# Reading a minibinder's interface with a TIGR02453 family protein

The starting design is an 87-residue helical minibinder against the TIGR02453 family protein from Algicella marina.

Target: MPPVISAGDQHVTGDAFKGFSPEALEFLQSLHANNTREWFATNRKIYESEIKHPAAAFAATLAEEVENLTGHGHNPKVFRVHRDVRFSTDKTPYNAHVRIALVPQGLGPALPMWFFGLGTAKISLGTGIFTFEKESLEEWRWQVVERGEEIKAMLDAQMESGARIEPPALKRIPRNLPADHPQASLFLHKGLSVWRDYGNPEIATDPGIVEICRRDFARLLPVWQFCRTLKA

Starting binder: EEEYYSEAMEIYIEYMQDYFDGKGIKLSENIVKKIYYFIIDNDGLSSKEFDKLIKFFKKNKGVDDDDFEKMFDKLLEELKEERKRER

Folding the sequences together gives this model.
Amino acid sequence: MPPVISAGDQHVTGDAFKGFSPEALEFLQSLHANNTREWFATNRKIYESEIKHPAAAFAATLAEEVENLTGHGHNPKVFRVHRDVRFSTDKTPYNAHVRIALVPQGLGPALPMWFFGLGTAKISLGTGIFTFEKESLEEWRWQVVERGEEIKAMLDAQMESGARIEPPALKRIPRNLPADHPQASLFLHKGLSVWRDYGNPEIATDPGIVEICRRDFARLLPVWQFCRTLKA
Amino acid sequence: EEEYYSEAMEIYIEYMQDYFDGKGIKLSENIVKKIYYFIIDNDGLSSKEFDKLIKFFKKNKGVDDDDFEKMFDKLLEELKEERKRER
């Protein structure tokens, strides 16, 4: 095992992620303001050193954190910076954000994930399922019928502690579902995700950012656990 | 409402574009958005239907963007018609 390279007498390894640099945040602001291929090419080395490499290290650390929290392994995924803007009204070629997904290993088609996002205006943490696959949607609807009050209680507890729930996908309850059910508004959802936001992106530079994420993911755990039940 | 569209759909679009890019398939945001709305409007996408999408994307690499989009719209309509026949 190689010796620790710390300047100190401590056996500190370089393993723990200690936050994005202030230059990372400056890069995202500048990319947002100068979102062109020429600007990005000129600043590519800053992107690699301050965004790409740190984001990969952070994602790996977060995957370990959610594994400890859930007892299940997760694969980290750092989303690409390039956009495909064909047919888009917004022609900016790059994403001025860092997005990370933590994808459960070996779980079936209902794959509740964890998310971290760092943008120019905020950071967000979340968990859930973007869209239910057919079998998970059937299970969601059955559980709303049978356990809607328990589901509502879980979601209300999240909102009371400051989280937000993604708005429903549907405007009308499907004809074949009981519109008079006490929790019938839950039938309007075809996915379920719950999010905790911080309106100051500088939190991503906090040396304790991993601890902040651990705490917030722990608060979100009931949602993740519920989403796992949406497969047989 | 605006936050609903921008966050969930943006993340889905970005995730799916990244997934297919890793397979050598470049999908526009518009094509991924069509998949998203198909899933919403039609109670999901079966694994068989997903396989048909993959086959379509592989077969039609290099097709002009406008022609590709028209062909994809036709595929989605065929999937809807197949579901009607299955009742």

Binder helix 1 lays I11, Y12 and Y15 across a hydrophobic patch formed by target F79, M113, F130 and W195. The following loop meets target R86 and F87, while helix 2 reaches target T131 and K190.

All structures and outcomes here come from computation, with nothing measured at the bench. Each design is built on the best so far, which I call the baseline.

## E7→H + Q17→D

For this variant, we'd expect weaker binding than the starting design's. In helix 1, E7 forms salt bridges with target K122 and R164, while Q17 only grazes the target. Losing that negative charge may hurt, but the variant can't be placed reliably enough to check.

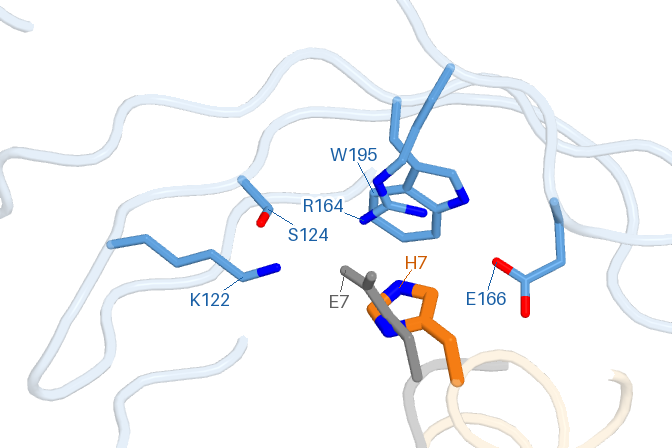
E7→H (old side chain gray, new orange) near target K122 and R164 (blue). In every panel, a dashed line is a polar contact in that particular model; a bond that most other predictions lack is treated as absent in the text.

## Y12→F + K26→N + L27→I

Next to the baseline, this design is predicted to bind about equally well. F12 still rests against target F130, suggesting the hydroxyl is dispensable. In the loop, N26 keeps the backbone hydrogen bond to target R86, and I27 stays peripheral.

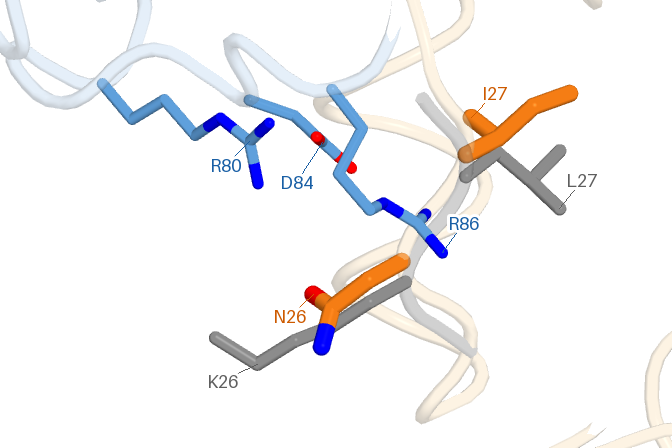
K26→N and L27→I beside target R80, D84 and R86.

## Y36→N + D65→Q

I'd call this pair a predicted loser for binding. It removes the helix 2 ring lying against target T131 and the helix 4 charge paired with target R86. Either loss could matter, and the new arrangement is uncertain.

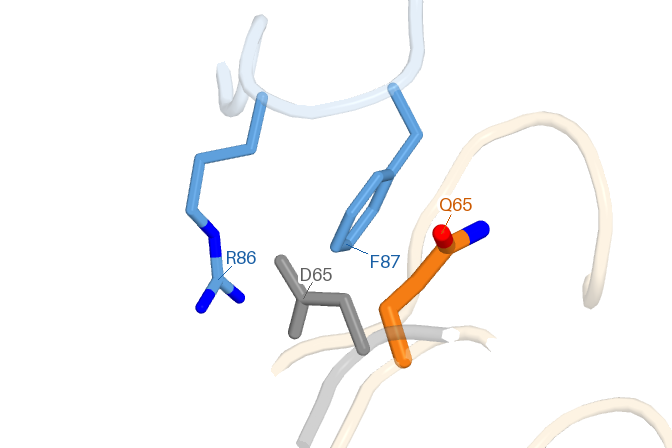
D65→Q beside target R86 and F87.

## E14→Q + Y15→K

These helix 1 substitutions make the modelled binding worse. E14 pairs with target R99 and hydrogen-bonds to N95 and H97, while binder Y15 contacts target K77, F79 and M113. No dependable pose emerges, but I suspect that removing an acid and adding a lysine suits this basic neighborhood poorly.

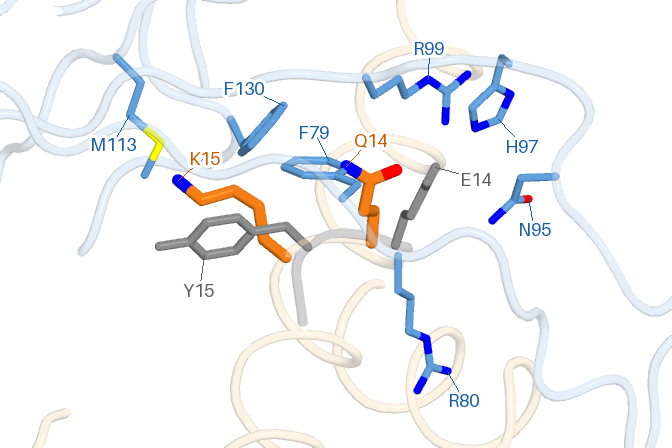
E14→Q and Y15→K laid onto the earlier pose, near target F79, H97, R99 and M113.

## E7→D + K26→A

Here we'd expect binding on par with the baseline's. The shorter D7 keeps target R164 but loses K122, and gains a backbone hydrogen bond to the like-charged target E166. A26 loses the bond to target R86, while binder E1 and E2 pick up target L170 and K171, possibly compensating.

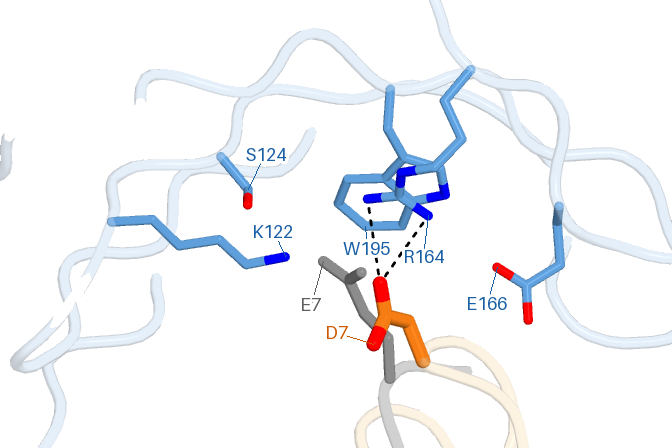
E7→D among target K122, R164 and E166.

## I40→V + D65→P

Compared with the baseline, this design binds worse in the prediction. I40, in helix 2, sits against target A169 and K190. Valine shortens its reach, while proline removes the acid facing target R86 and may distort helix 4. Without a trustworthy pose, these remain guesses.

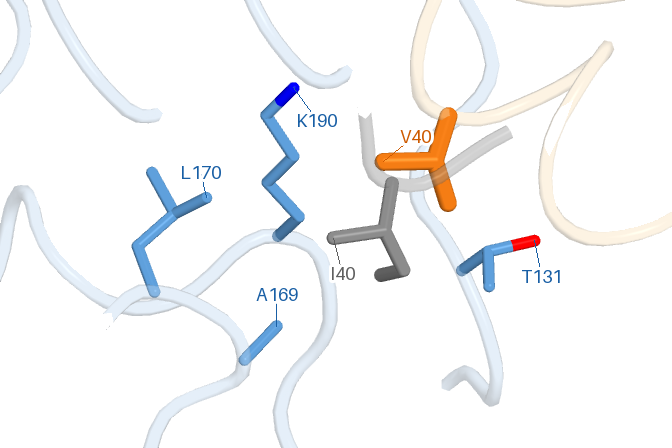
I40→V near target A169 and K190.

## I11→L + D43→N

I'd put this down as a loss in predicted binding. Leucine reshapes the side chain in the hydrophobic patch, and asparagine neutralizes a loop acid bridging target R141 and K190. The complex is too uncertain to separate the effects.

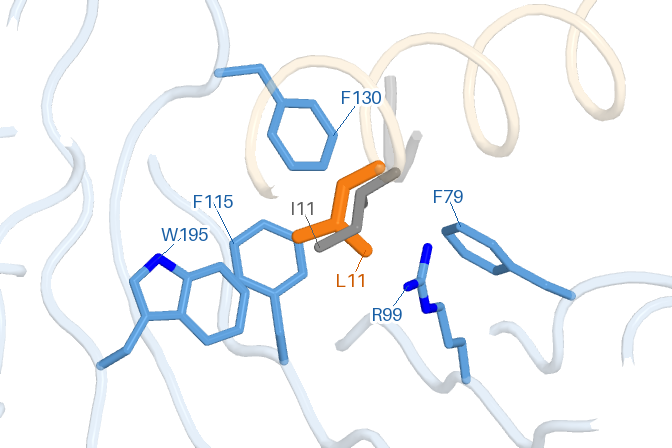
I11→L among target F79, R99, F130 and W195.

## I11→W + L27→V

This pair makes the computed binding far better and becomes the baseline. W11 retains isoleucine's target partners, F79, R99, F130 and W195, and adds F115, F116 and G117. V27 remains marginal. The large indole plausibly fills spare room, though neither substitution is tested alone.

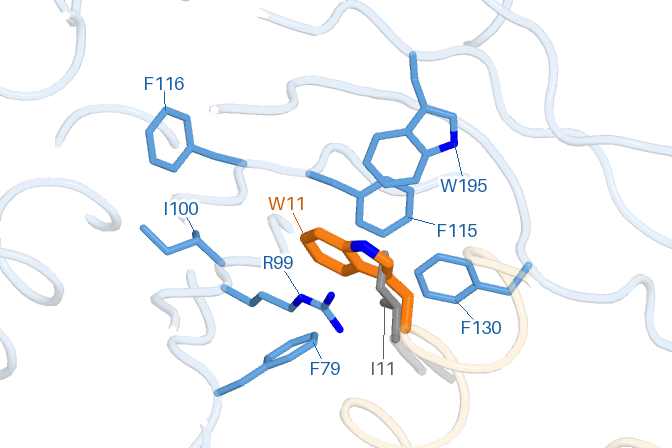
I11→W among target F79, F115, F116, F130 and W195.

## I39→S + D43→I

We'd expect this variant to bind far more weakly than the new baseline. S39, in helix 2, still touches target T131. I43 keeps target L137 and adds packing and a backbone hydrogen bond with K134, but forfeits the salt bridges to R141 and K190. The additions apparently can't cover the losses.

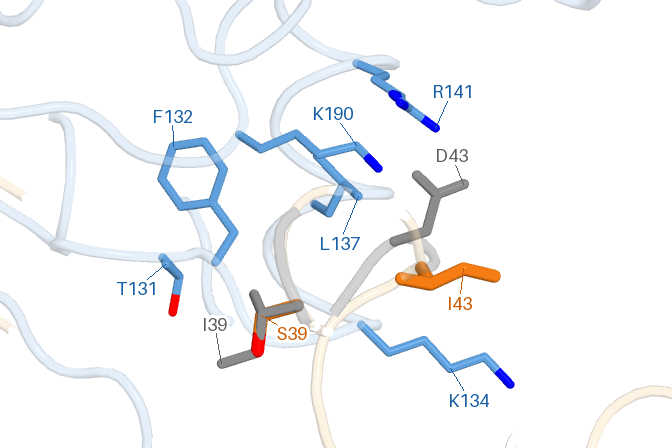
I39→S and D43→I near target T131, K134, R141 and K190.

## W11→Q + Y12→W + D18→V

Against the baseline, predicted binding is far worse. The substitutions trade the indole at 11 for a polar amide, enlarge the ring beside target F130 and remove the acid paired with target K77. I suspect the lost indole packing, but there is no reliable placement to confirm it.

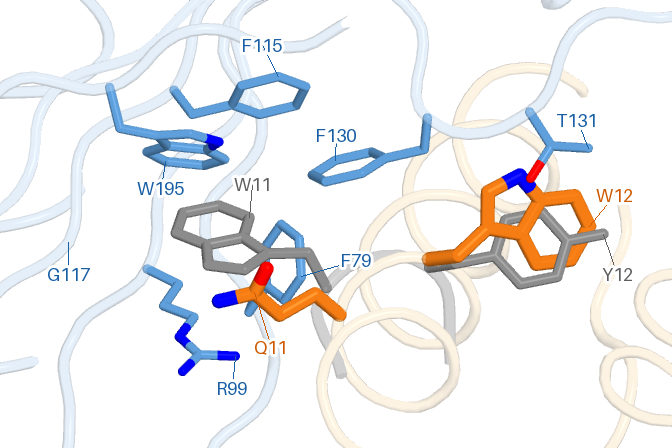
W11→Q and Y12→W near target F79, F115, F130 and W195.

## K23→L + S28→P

I'd call this a predicted winner, and both substitutions carry forward. Position 23, in helix 1, has no lasting target contact either way. P28 keeps serine's contacts with target R86 and F87 and adds D84, although binder E14 loses its bond to target N95. Proline may stiffen the loop in a useful shape.

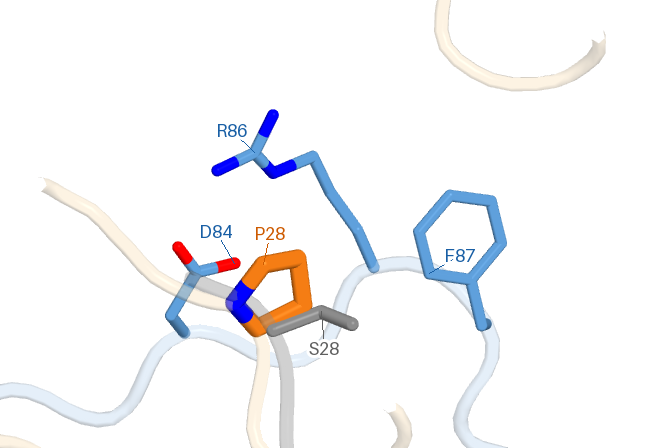
S28→P beside target D84, R86 and F87.

## E7→D + Y12→T + E29→N

Together these worsen the modelled binding. D7 still pairs with target R164, but T12 hardly reaches target F130. In helix 2, N29 loses glutamate's salt bridge to target R83 and backbone bond to D84. Since E7→D is tolerated in an earlier design, the other two look likelier causes.

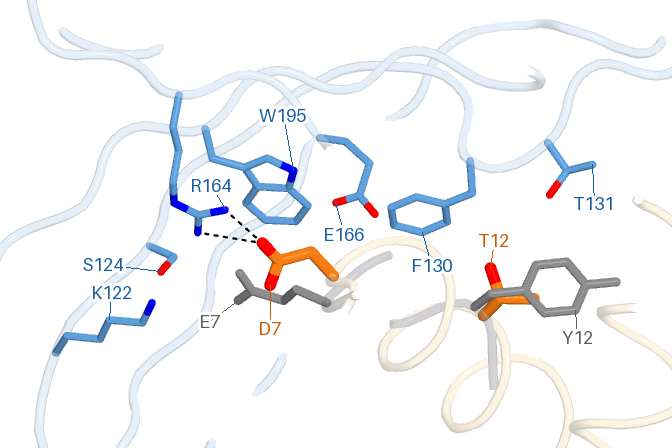
E7→D and Y12→T near target F130, R164 and E166.

## Q17→G + D18→T + D66→K

For this design we'd expect stronger binding, and it becomes the baseline. G17 swaps packing against target R80 for a backbone hydrogen bond to it. T18 gives up the salt bridge to target K77, keeps F79 and bonds to R80's backbone. Binder D21 gains a bond to target H82, while position 66 in helix 4 stays unengaged. Less bulk may let helix 1 settle against this target loop.

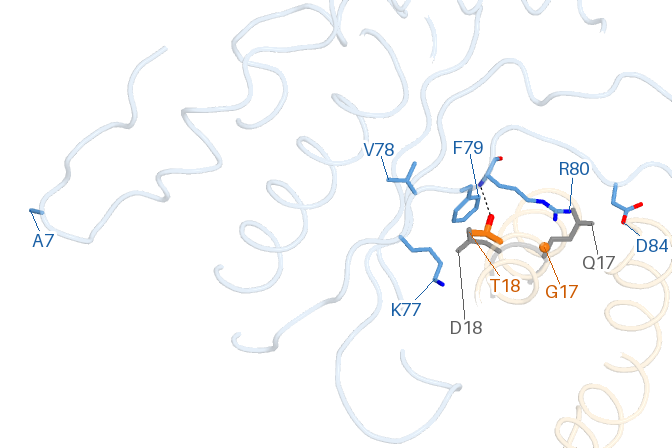
Q17→G and D18→T near target K77, F79 and R80.

## Y12→F + K70→R

Beside that baseline, this variant is predicted to bind similarly. F12 again preserves the contact with target F130, and position 70 in helix 4 holds none. Elsewhere, gains such as binder F68 meeting target F87 may offset lost salt bridges to target R141 and R86.

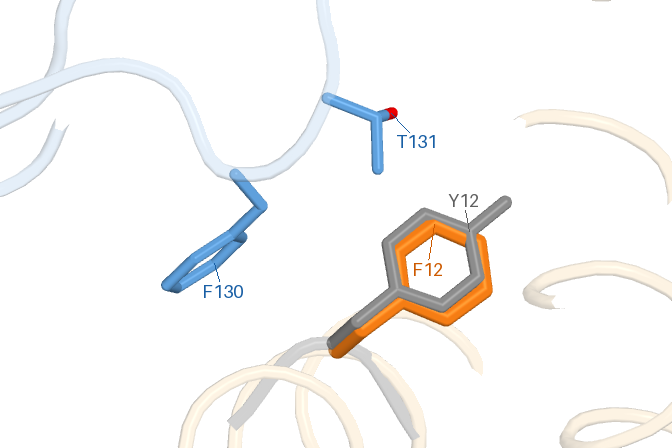
Y12→F beside target F130 and T131.

## K33→E + Y36→F + K70→R

I'd call these neutral for predicted binding. F36 leans on target T131 as tyrosine does, so the ring seems sufficient. Binder positions 33 (helix 2) and 70 make no consistent contact before or after.

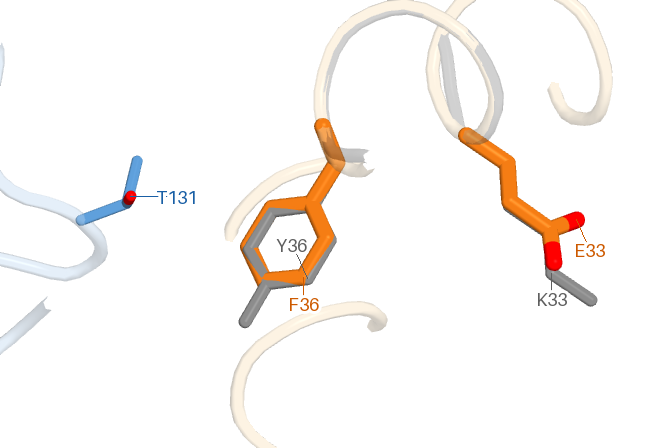
Y36→F and K33→E with target T131.

## Y19→L + K70→R

These substitutions leave computed binding about the same. L19, in helix 1, gains a contact with target K77 that tyrosine lacks, while R70 remains unengaged. The contacts don't explain why the extra packing brings no benefit.

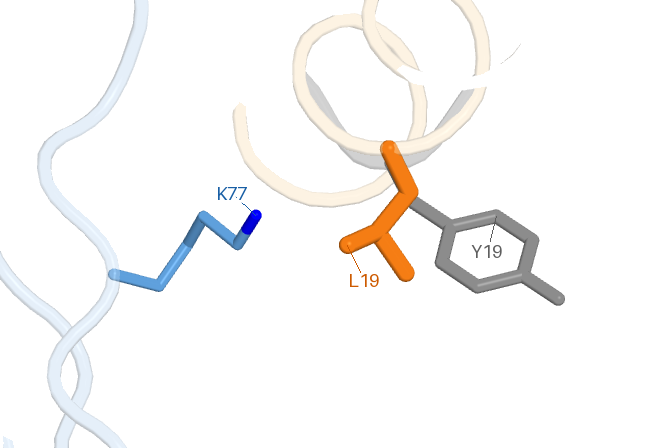
Y19→L beside target K77.

## Y4→K + P28→A

We'd expect far weaker binding than the baseline's here. K4, early in helix 1, loses tyrosine's contact with target P167, and A28 loses proline's hold on target D84, R86 and F87. The binder shifts, and its T18 no longer bonds to target R80. Either substitution could be responsible.

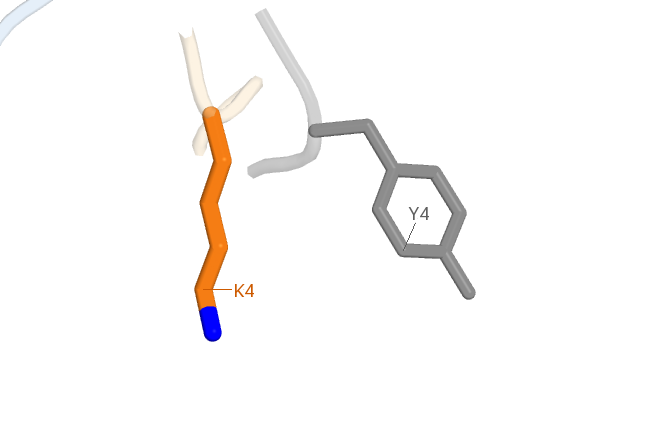
Y4→K with the old binder laid onto the new pose and no target residue near enough to draw.

## The resulting design and what the target wants

The best design carries I11→W + Q17→G + D18→T + K23→L + L27→V + S28→P + D66→K. It is predicted to bind far better than the start, with a confidently modelled interface.

Final binder: EEEYYSEAMEWYIEYMGTYFDGLGIKVPENIVKKIYYFIIDNDGLSSKEFDKLIKFFKKNKGVDDKDFEKMFDKLLEELKEERKRER

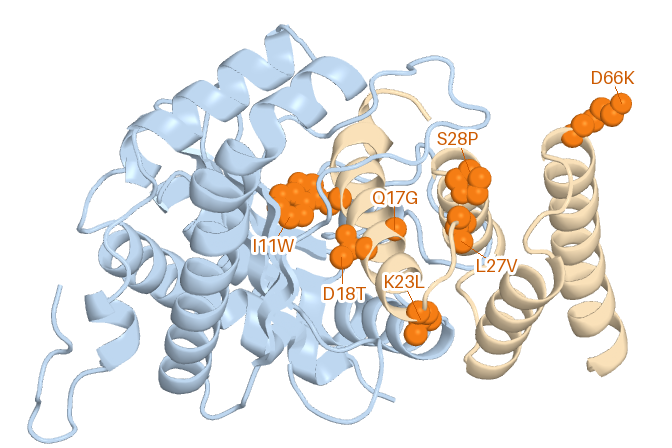
The final complex, with the target pale blue, the binder pale orange and substituted side chains as orange spheres.

Because substitutions come in groups, individual preferences are inferences. The predictions favor an aromatic center on helix 1: tryptophan at 11 against target F79, F115, F130 and W195, supported by Y15 and either tyrosine or phenylalanine at 12. Either ring also serves at 36.

Around that center, they favor binder G17 and T18 beside target R80, P28 against target R86 and F87, and Y4 on target P167. Acids at binder positions 7, 14, 29, 43 and 65 complement the target's arginines and lysines.

The predictions argue against combinations that strip those acids, replace the interface aromatics with polar side chains or give up the loop proline.